Target, a response regulator transcription factor from Actinomyces israelii (possibly a single domain of it): MGAAARGETVPGVDWAAALDADGDFVKEHLTSTEARVLACYASGATSTAVAQEMGLSPCTVNTYVSRIRDKYRAVGRPVCSRVDLFRRAVEDGLLPCVCCS

Starting design, a 72-residue minibinder: SDEKREKAKDVVVVLVDDVIDGSPDLVKIAEKVLPKLDDDEFEKLVKAADNGDFNDDVTEIVKKYVEEVINS

A model of the two together, with the target as the first chain:
Amino acid sequence: MGAAARGETVPGVDWAAALDADGDFVKEHLTSTEARVLACYASGATSTAVAQEMGLSPCTVNTYVSRIRDKYRAVGRPVCSRVDLFRRAVEDGLLPCVCCS
Amino acid sequence: SDEKREKAKDVVVVLVDDVIDGSPDLVKIAEKVLPKLDDDEFEKLVKAADNGDFNDDVTEIVKKYVEEVINS
Repeated sequence: MGAAARGETVPGVDWAAALDADGDFVKEHLTSTEARVLACYASGATSTAVAQEMGLSPCTVNTYVSRIRDKYRAVGRPVCSRVDLFRRAVEDGLLPCVCCS
Repeated sequence: SDEKREKAKDVVVVLVDDVIDGSPDLVKIAEKVLPKLDDDEFEKLVKAADNGDFNDDVTEIVKKYVEEVINS
């Protein structure tokens, strides 16, 4: 359906409303430490590298990642892999969108 | 054992963060909370570390002891 011909946007697309709420998940569900762990870990850092950066043990970082996954699952946005975590971090505004420059 | 203690400590640190976001002393508070756990509570935290499942029971255990530590 051509928007120019009718002056309409594509009807029934709700994912845009979900994108508008992306910043709310981090502020409402993640602690400052969890948000930092997510940003670093989702960017490709190893648990060891994140641990060194944050002054934690690697086991503590892995526990944070498990907690973060649990919080995403609780709101119906489950993550199974680091790629999923990366996508969530981009959606939620912690990382820049890789498809944009 | 030392392994179980470290697992429980990791869970306590993460959950202390949930209770008092922005504390500079999460590890110190976790070290004060850890000895307050009874054997059943301790094993629940170890299981949470192994499973990656932080249910309401585990969260409430940590929350009550964190409140005791910060209010004392």

The site is mostly helical, centred on target T31 to E34 and the stretch from C59 to R73. The binder's first helix lies across it. Binder D10 hydrogen-bonds to target T60, V14 rests against T63, Y64 and R67, and L15 leans on R67. Further along, binder D17 hydrogen-bonds to target T31 and Y64, and D18 forms salt bridges with R67 and K71. From the binder's loops, D21 reaches T31 and S32, D53 lies near D70, and F54 covers T63, S66 and R67.

All structures and changes in binding here come from computation, with nothing measured. Mutations are always in the binder, and their contact partners are in the target. Each variant is compared with the baseline, the best design so far.

Variant 1, D10→L + D21→S, is predicted to bind much more weakly. Leucine cannot make the hydrogen bond that D10 has with T60, and serine may be too short to replace D21 at the S32 backbone. The variant has no reliable modelled placement, so both explanations are inferences from the old contacts.

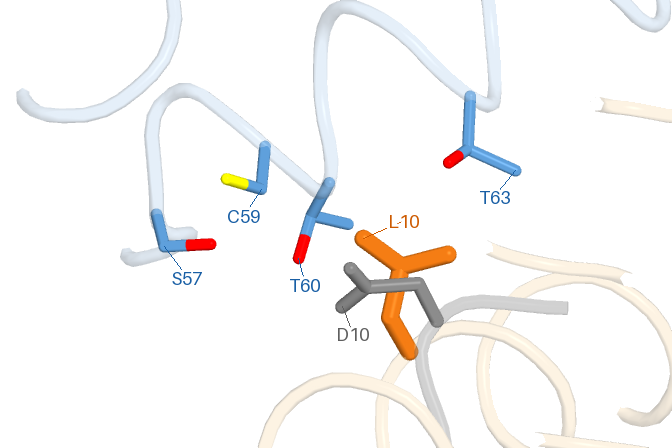
D10→L beside target S57, C59, T60 and T63, with the old side chain gray, the new one orange and target residues blue. These views use one predicted model apiece and draw its polar contacts as dashes; the description keeps to bonds found in a majority of the models.

Variant 2, V13→I + F42→L, comes out far ahead in the prediction. In the first helix, V13 only grazes T60 and Y64, whereas the larger isoleucine settles against T60, plausibly filling a gap. Position 42, in the third helix, has no lasting target contact either way, though it could affect the binder's own packing. The contributions cannot be separated, and both mutations enter the baseline.

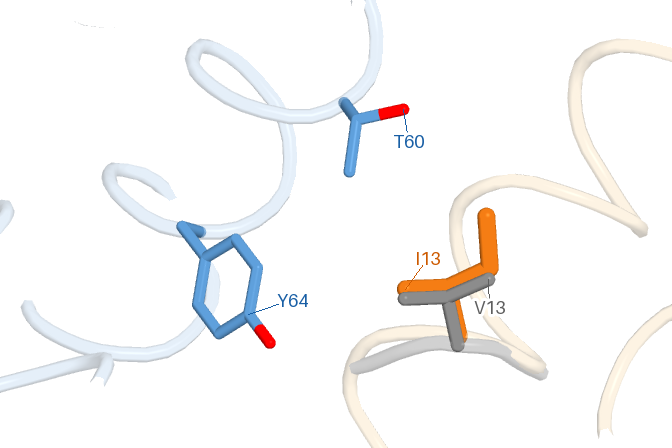
V13→I with target T60 and Y64.

With E3→P + V27→L, variant 3 is expected to be a stronger binder. Neither position holds a steady contact with the target before or after, so the contacts do not explain the gain. Proline near the start of the first helix or leucine within the second might favor a useful binder shape. Both are carried forward.

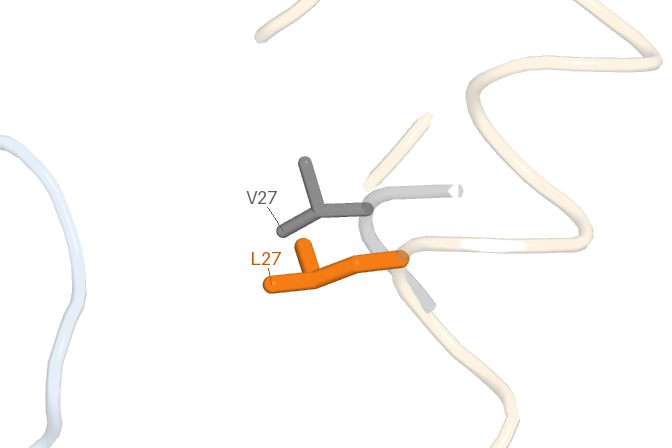
V27→L, with no target residue near enough to draw.

In variant 4, D10→E + F54→Y is predicted to diminish binding sharply. Baseline D10 nestles against C59, T60 and T63, hydrogen-bonding to both the side chain and backbone of T60. The longer glutamate bonds to S57 instead. Tyrosine keeps T63 and R67 but gives up the contacts F54 has with S66 and D70. The V14–T63 and L15–R67 contacts and the D18–K71 salt bridge also go, suggesting that the binder shifts, although D17 picks up T33.

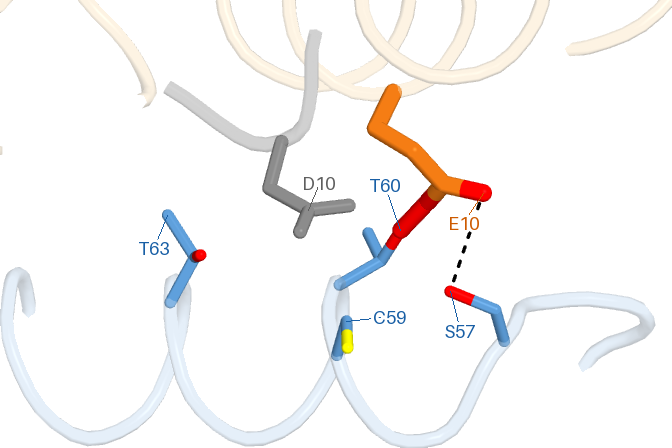
D10→E with target S57, C59, T60 and T63.

Variant 5 carries D10→R + D17→E and is expected to be a far weaker binder. Its position on the target is unresolved. Arginine puts a long, positive side chain where a short one fits against T60, and glutamate, despite keeping the charge, may overshoot the hydrogen bonds D17 makes to T31 and Y64.

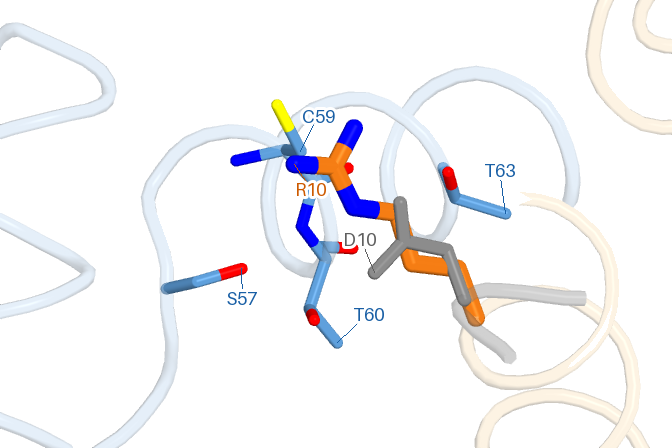
D10→R laid onto the baseline pose, near target S57, C59, T60 and T63.

I13→V + F54→R puts variant 6 far behind in the prediction. No dependable complex emerges. Valine trims a side chain that lies against T60 and Y64 in the current baseline. Arginine replaces the aromatic ring spread over T63, S66, R67 and D70, and would bring a positive charge close to target R67.

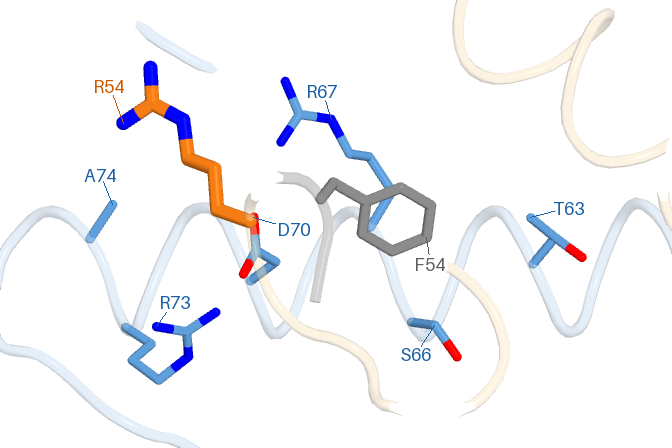
F54→R laid onto the baseline pose, near target T63, S66, R67, D70, R73 and A74.

Variant 7, V11→A + L26→R, is predicted to bind more weakly. Position 11 brushes T63 as either residue. In the second helix, L26 skims Y64, and arginine adds only glancing contact with T33 and L56. Meanwhile binder L15 leaves R67 and D17 loses its hydrogen bond to Y64, so the cost may come from unsettling the first helix.

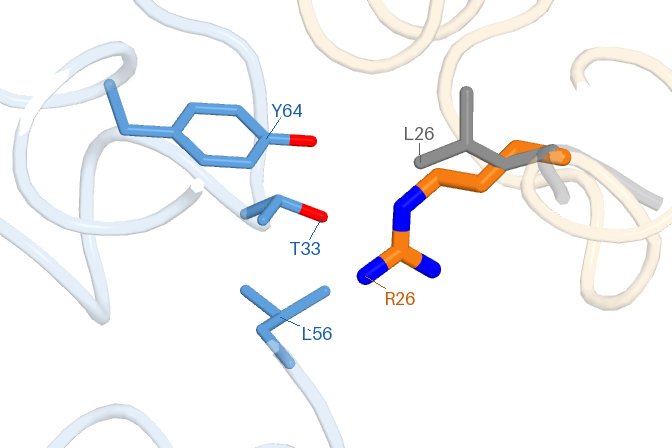
L26→R with target T33, L56 and Y64.

V14→F + D53→E, in variant 8, is expected to hurt badly. V14 sits closely among T63, Y64 and R67, where a phenyl ring probably lacks room. Glutamate keeps the charge of D53, which in the baseline pairs with R73 but lies near the acidic D70. Without a trustworthy model of this complex, crowding at position 14 remains a conjecture.

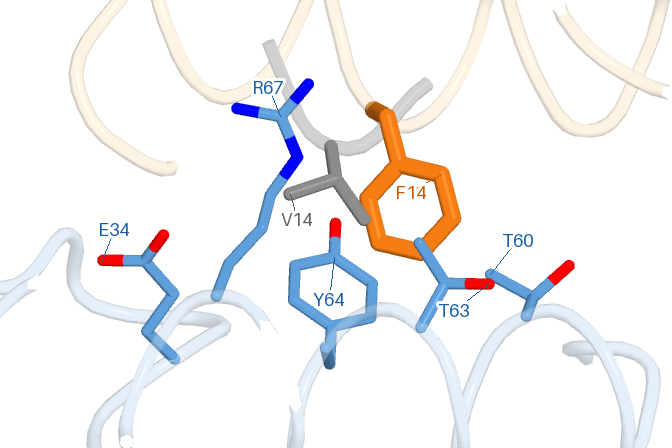
V14→F with target E34, T60, T63, Y64 and R67.

Variant 9 combines G22→A + F54→I and comes out far behind in the prediction. Loop position 22 makes no stable target contact in either form. Isoleucine only skims R67 and D70, and binder L15 also loses R67. A branched aliphatic side chain seems a poor substitute for a flat ring on this helical surface, even though both are hydrophobic.

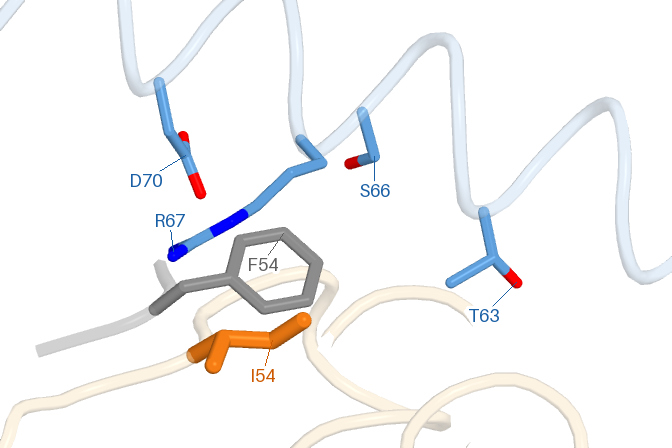
F54→I with target T63, S66, R67 and D70.

For variant 10, I13→M + D18→G, the prediction is much weaker binding. Methionine loses the isoleucine's contact with T60 and hardly reaches Y64. Glycine removes the salt bridges to R67 and K71, leaving a faint touch on T31, and may also loosen the helix. Any relief from taking an acid away from target E34 appears too small to compensate.

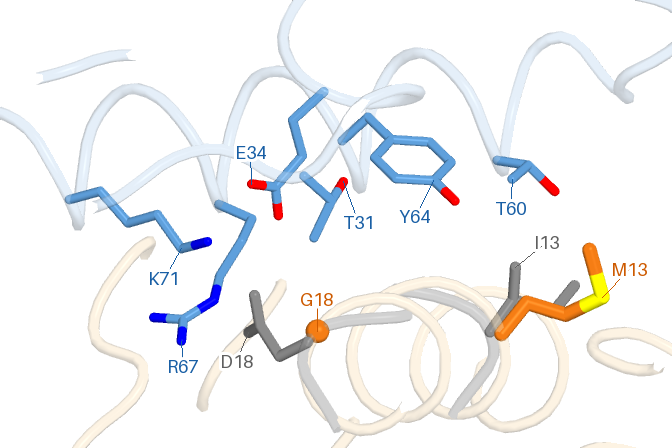
I13→M and D18→G with target T31, E34, T60, Y64, R67 and K71.

Variant 11, L26→Q + F54→N, is expected to be a much weaker binder. Glutamine gains a hydrogen bond to Y64, but the small, polar asparagine keeps none of the ring's contacts, and binder D10 comes away from T63. The new bond apparently cannot make up for the lost packing.

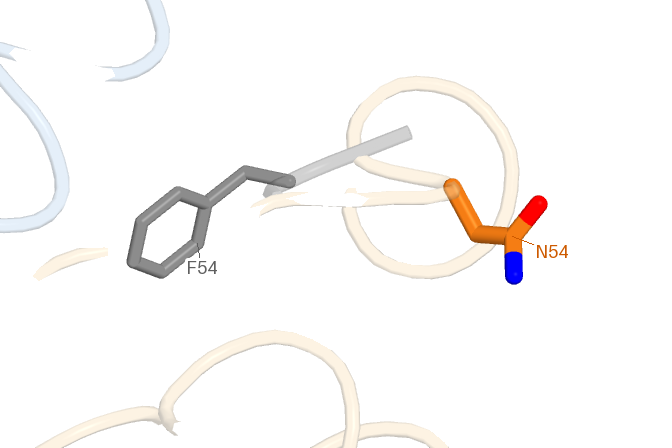
F54→N with the old binder laid onto the new pose and no target residue near enough to draw.

In variant 12, V14→I + F54→M is predicted to diminish binding greatly. Isoleucine retains the valine's partners T63, Y64 and R67, while the flexible methionine merely brushes R67. Binder D10 loses C59 and T63, and L15 loses R67. New contacts from D17 to T33 and from L27 to G55 suggest a shifted binder, which either the missing ring or the added bulk at 14 could cause.

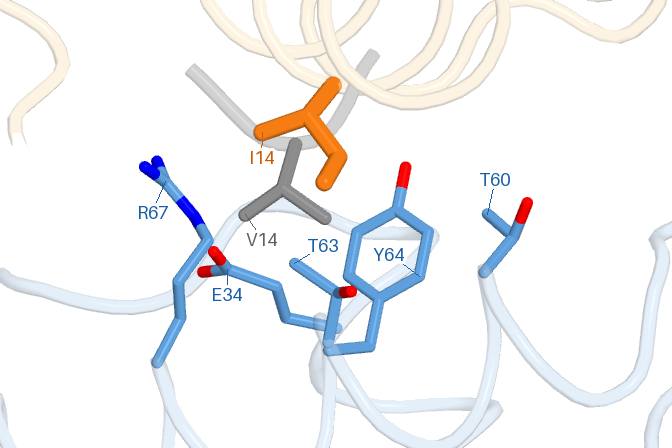
V14→I with target E34, T60, T63, Y64 and R67.

Variant 13, with D10→T + D18→H, falls far behind in the prediction. The binder cannot be placed with confidence. Histidine lacks the negative charge that pairs D18 with R67 and K71, a likely cost. Threonine is small and polar, but its branching may fit poorly in the helix beside T60.

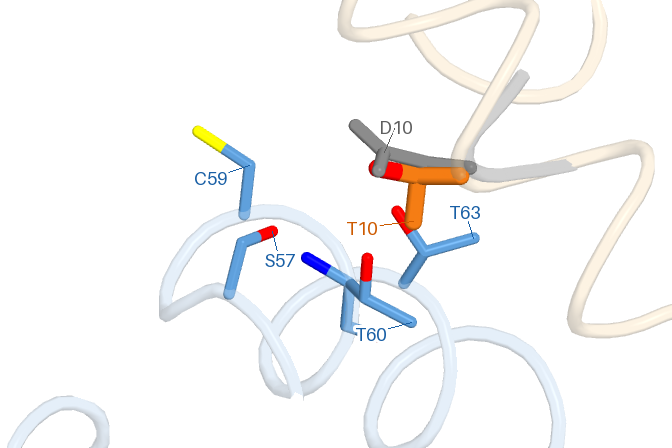
D10→T laid onto the baseline pose, near target S57, C59, T60 and T63.

Variant 14, D10→S + D53→K, is predicted to bind more tightly. Serine stays tucked against C59, T60 and T63, and hydrogen-bonds to T63 in place of T60. Lysine gives up the salt bridge with R73 but lies against that residue, and the like-charge pairing with D70 disappears. A compact fit at 10, less repulsion at 53, or both could account for the gain. The pair joins the baseline.

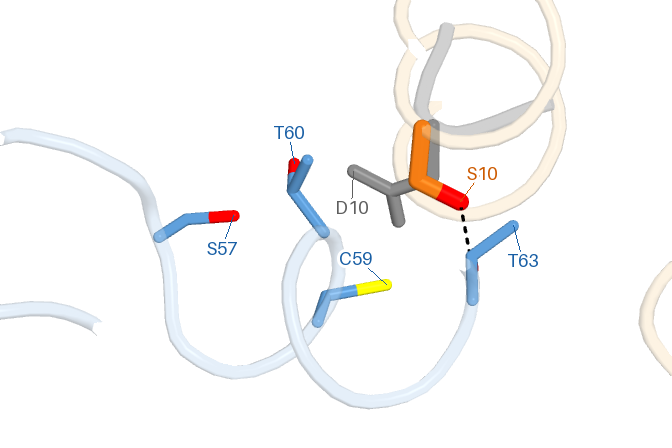
D10→S with target S57, C59, T60 and T63.

D17→I + T59→S is expected to hurt variant 15 severely. No convincing bound arrangement is found. Isoleucine cannot supply the hydrogen bonds from D17 to T31 and Y64, which seem worth the nearby charge of E34. Binder T59, in the fourth helix, has only marginal contact with R67, making that mutation the less likely cause.

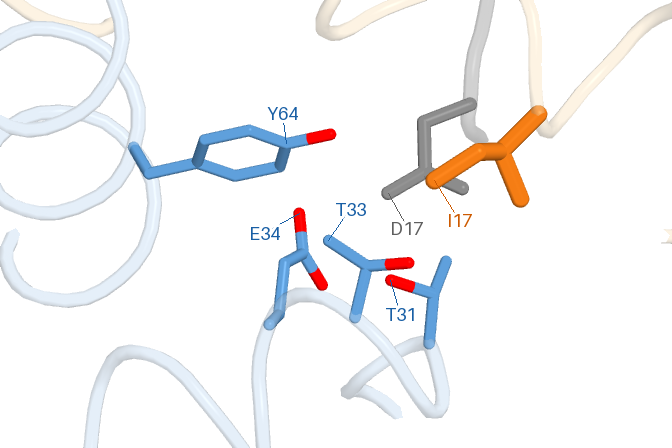
D17→I with target T31, T33, E34 and Y64.

Variant 16, K9→R + S10→D, is predicted to bind far more weakly. Position 9 has no persistent target contact as either residue. The restored aspartate bonds to S57 and T60 but lacks the serine's contacts with C59 and T63. Binder D17 gains a bond to T33, while L15 loses R67 and F54 loses S66 and D70. Aspartate thus appears to seat differently than in earlier baselines, perhaps because R9 and K53 now accompany it.

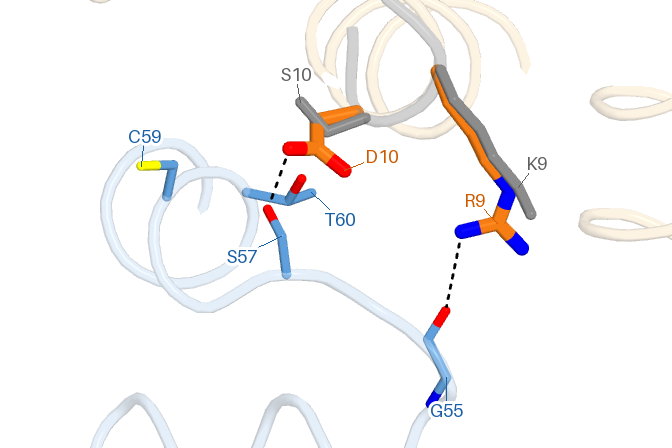
K9→R and S10→D with the old binder laid onto the new pose, near target G55, S57, C59 and T60.

In variant 17, K9→R + T59→D leaves predicted binding about unchanged. Binder R9 grazes T60, and D59 forms a salt bridge with R67. However, S10 moves its hydrogen bonding to T60, and both S10 and F54 lose T63, so gains and losses may cancel. Tolerance of R9 here points toward S10→D as the trouble in variant 16, without proving it. The baseline stays.

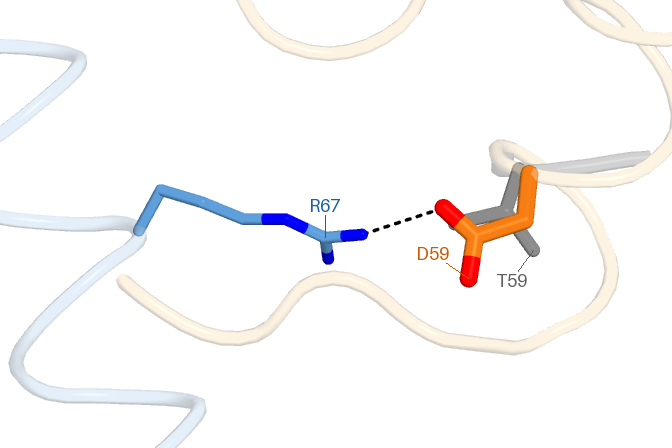
T59→D with target R67.

The best design overall is variant 14, carrying E3→P + D10→S + V13→I + V27→L + F42→L + D53→K. It is predicted to bind far more tightly than the start, and its interface is modelled with confidence.

Final sequence: SDPKREKAKSVVIVLVDDVIDGSPDLLKIAEKVLPKLDDDELEKLVKAADNGKFNDDVTEIVKKYVEEVINS

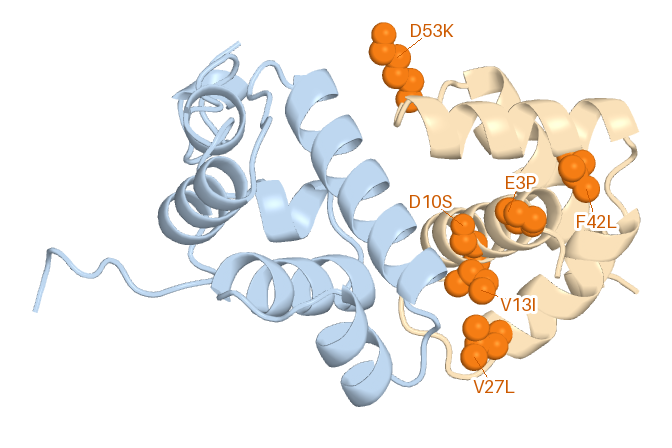
The final complex, with the target pale blue, the binder pale orange and side chains that differ from the start as orange spheres.

Against this target, the predictions favor a closely fitted first helix. That means a small polar residue such as serine at binder position 10, isoleucine at 13 against T60, valine at 14 among T63, Y64 and R67, and leucine at 15 against R67. They also favor aspartate at 17 for hydrogen bonds to T31 and Y64, and at 18 for salt bridges to R67 and K71, with D21 retained beside T31 and S32.

In the binder's later loop, phenylalanine is preferred at 54, where it covers T63, S66, R67 and D70 and bonds to D70 through its backbone. Every variant replacing it is predicted to bind far more weakly. Beside it, binder K53 and the backbone of G52 engage target R73.

The predictions argue against long or bulky residues at 10, extra bulk at 14, replacing the aspartates at 17 and 18, and trading central packing for contacts at the rim. Because the mutations all come in pairs, each single-position preference is an inference, best supported at F54.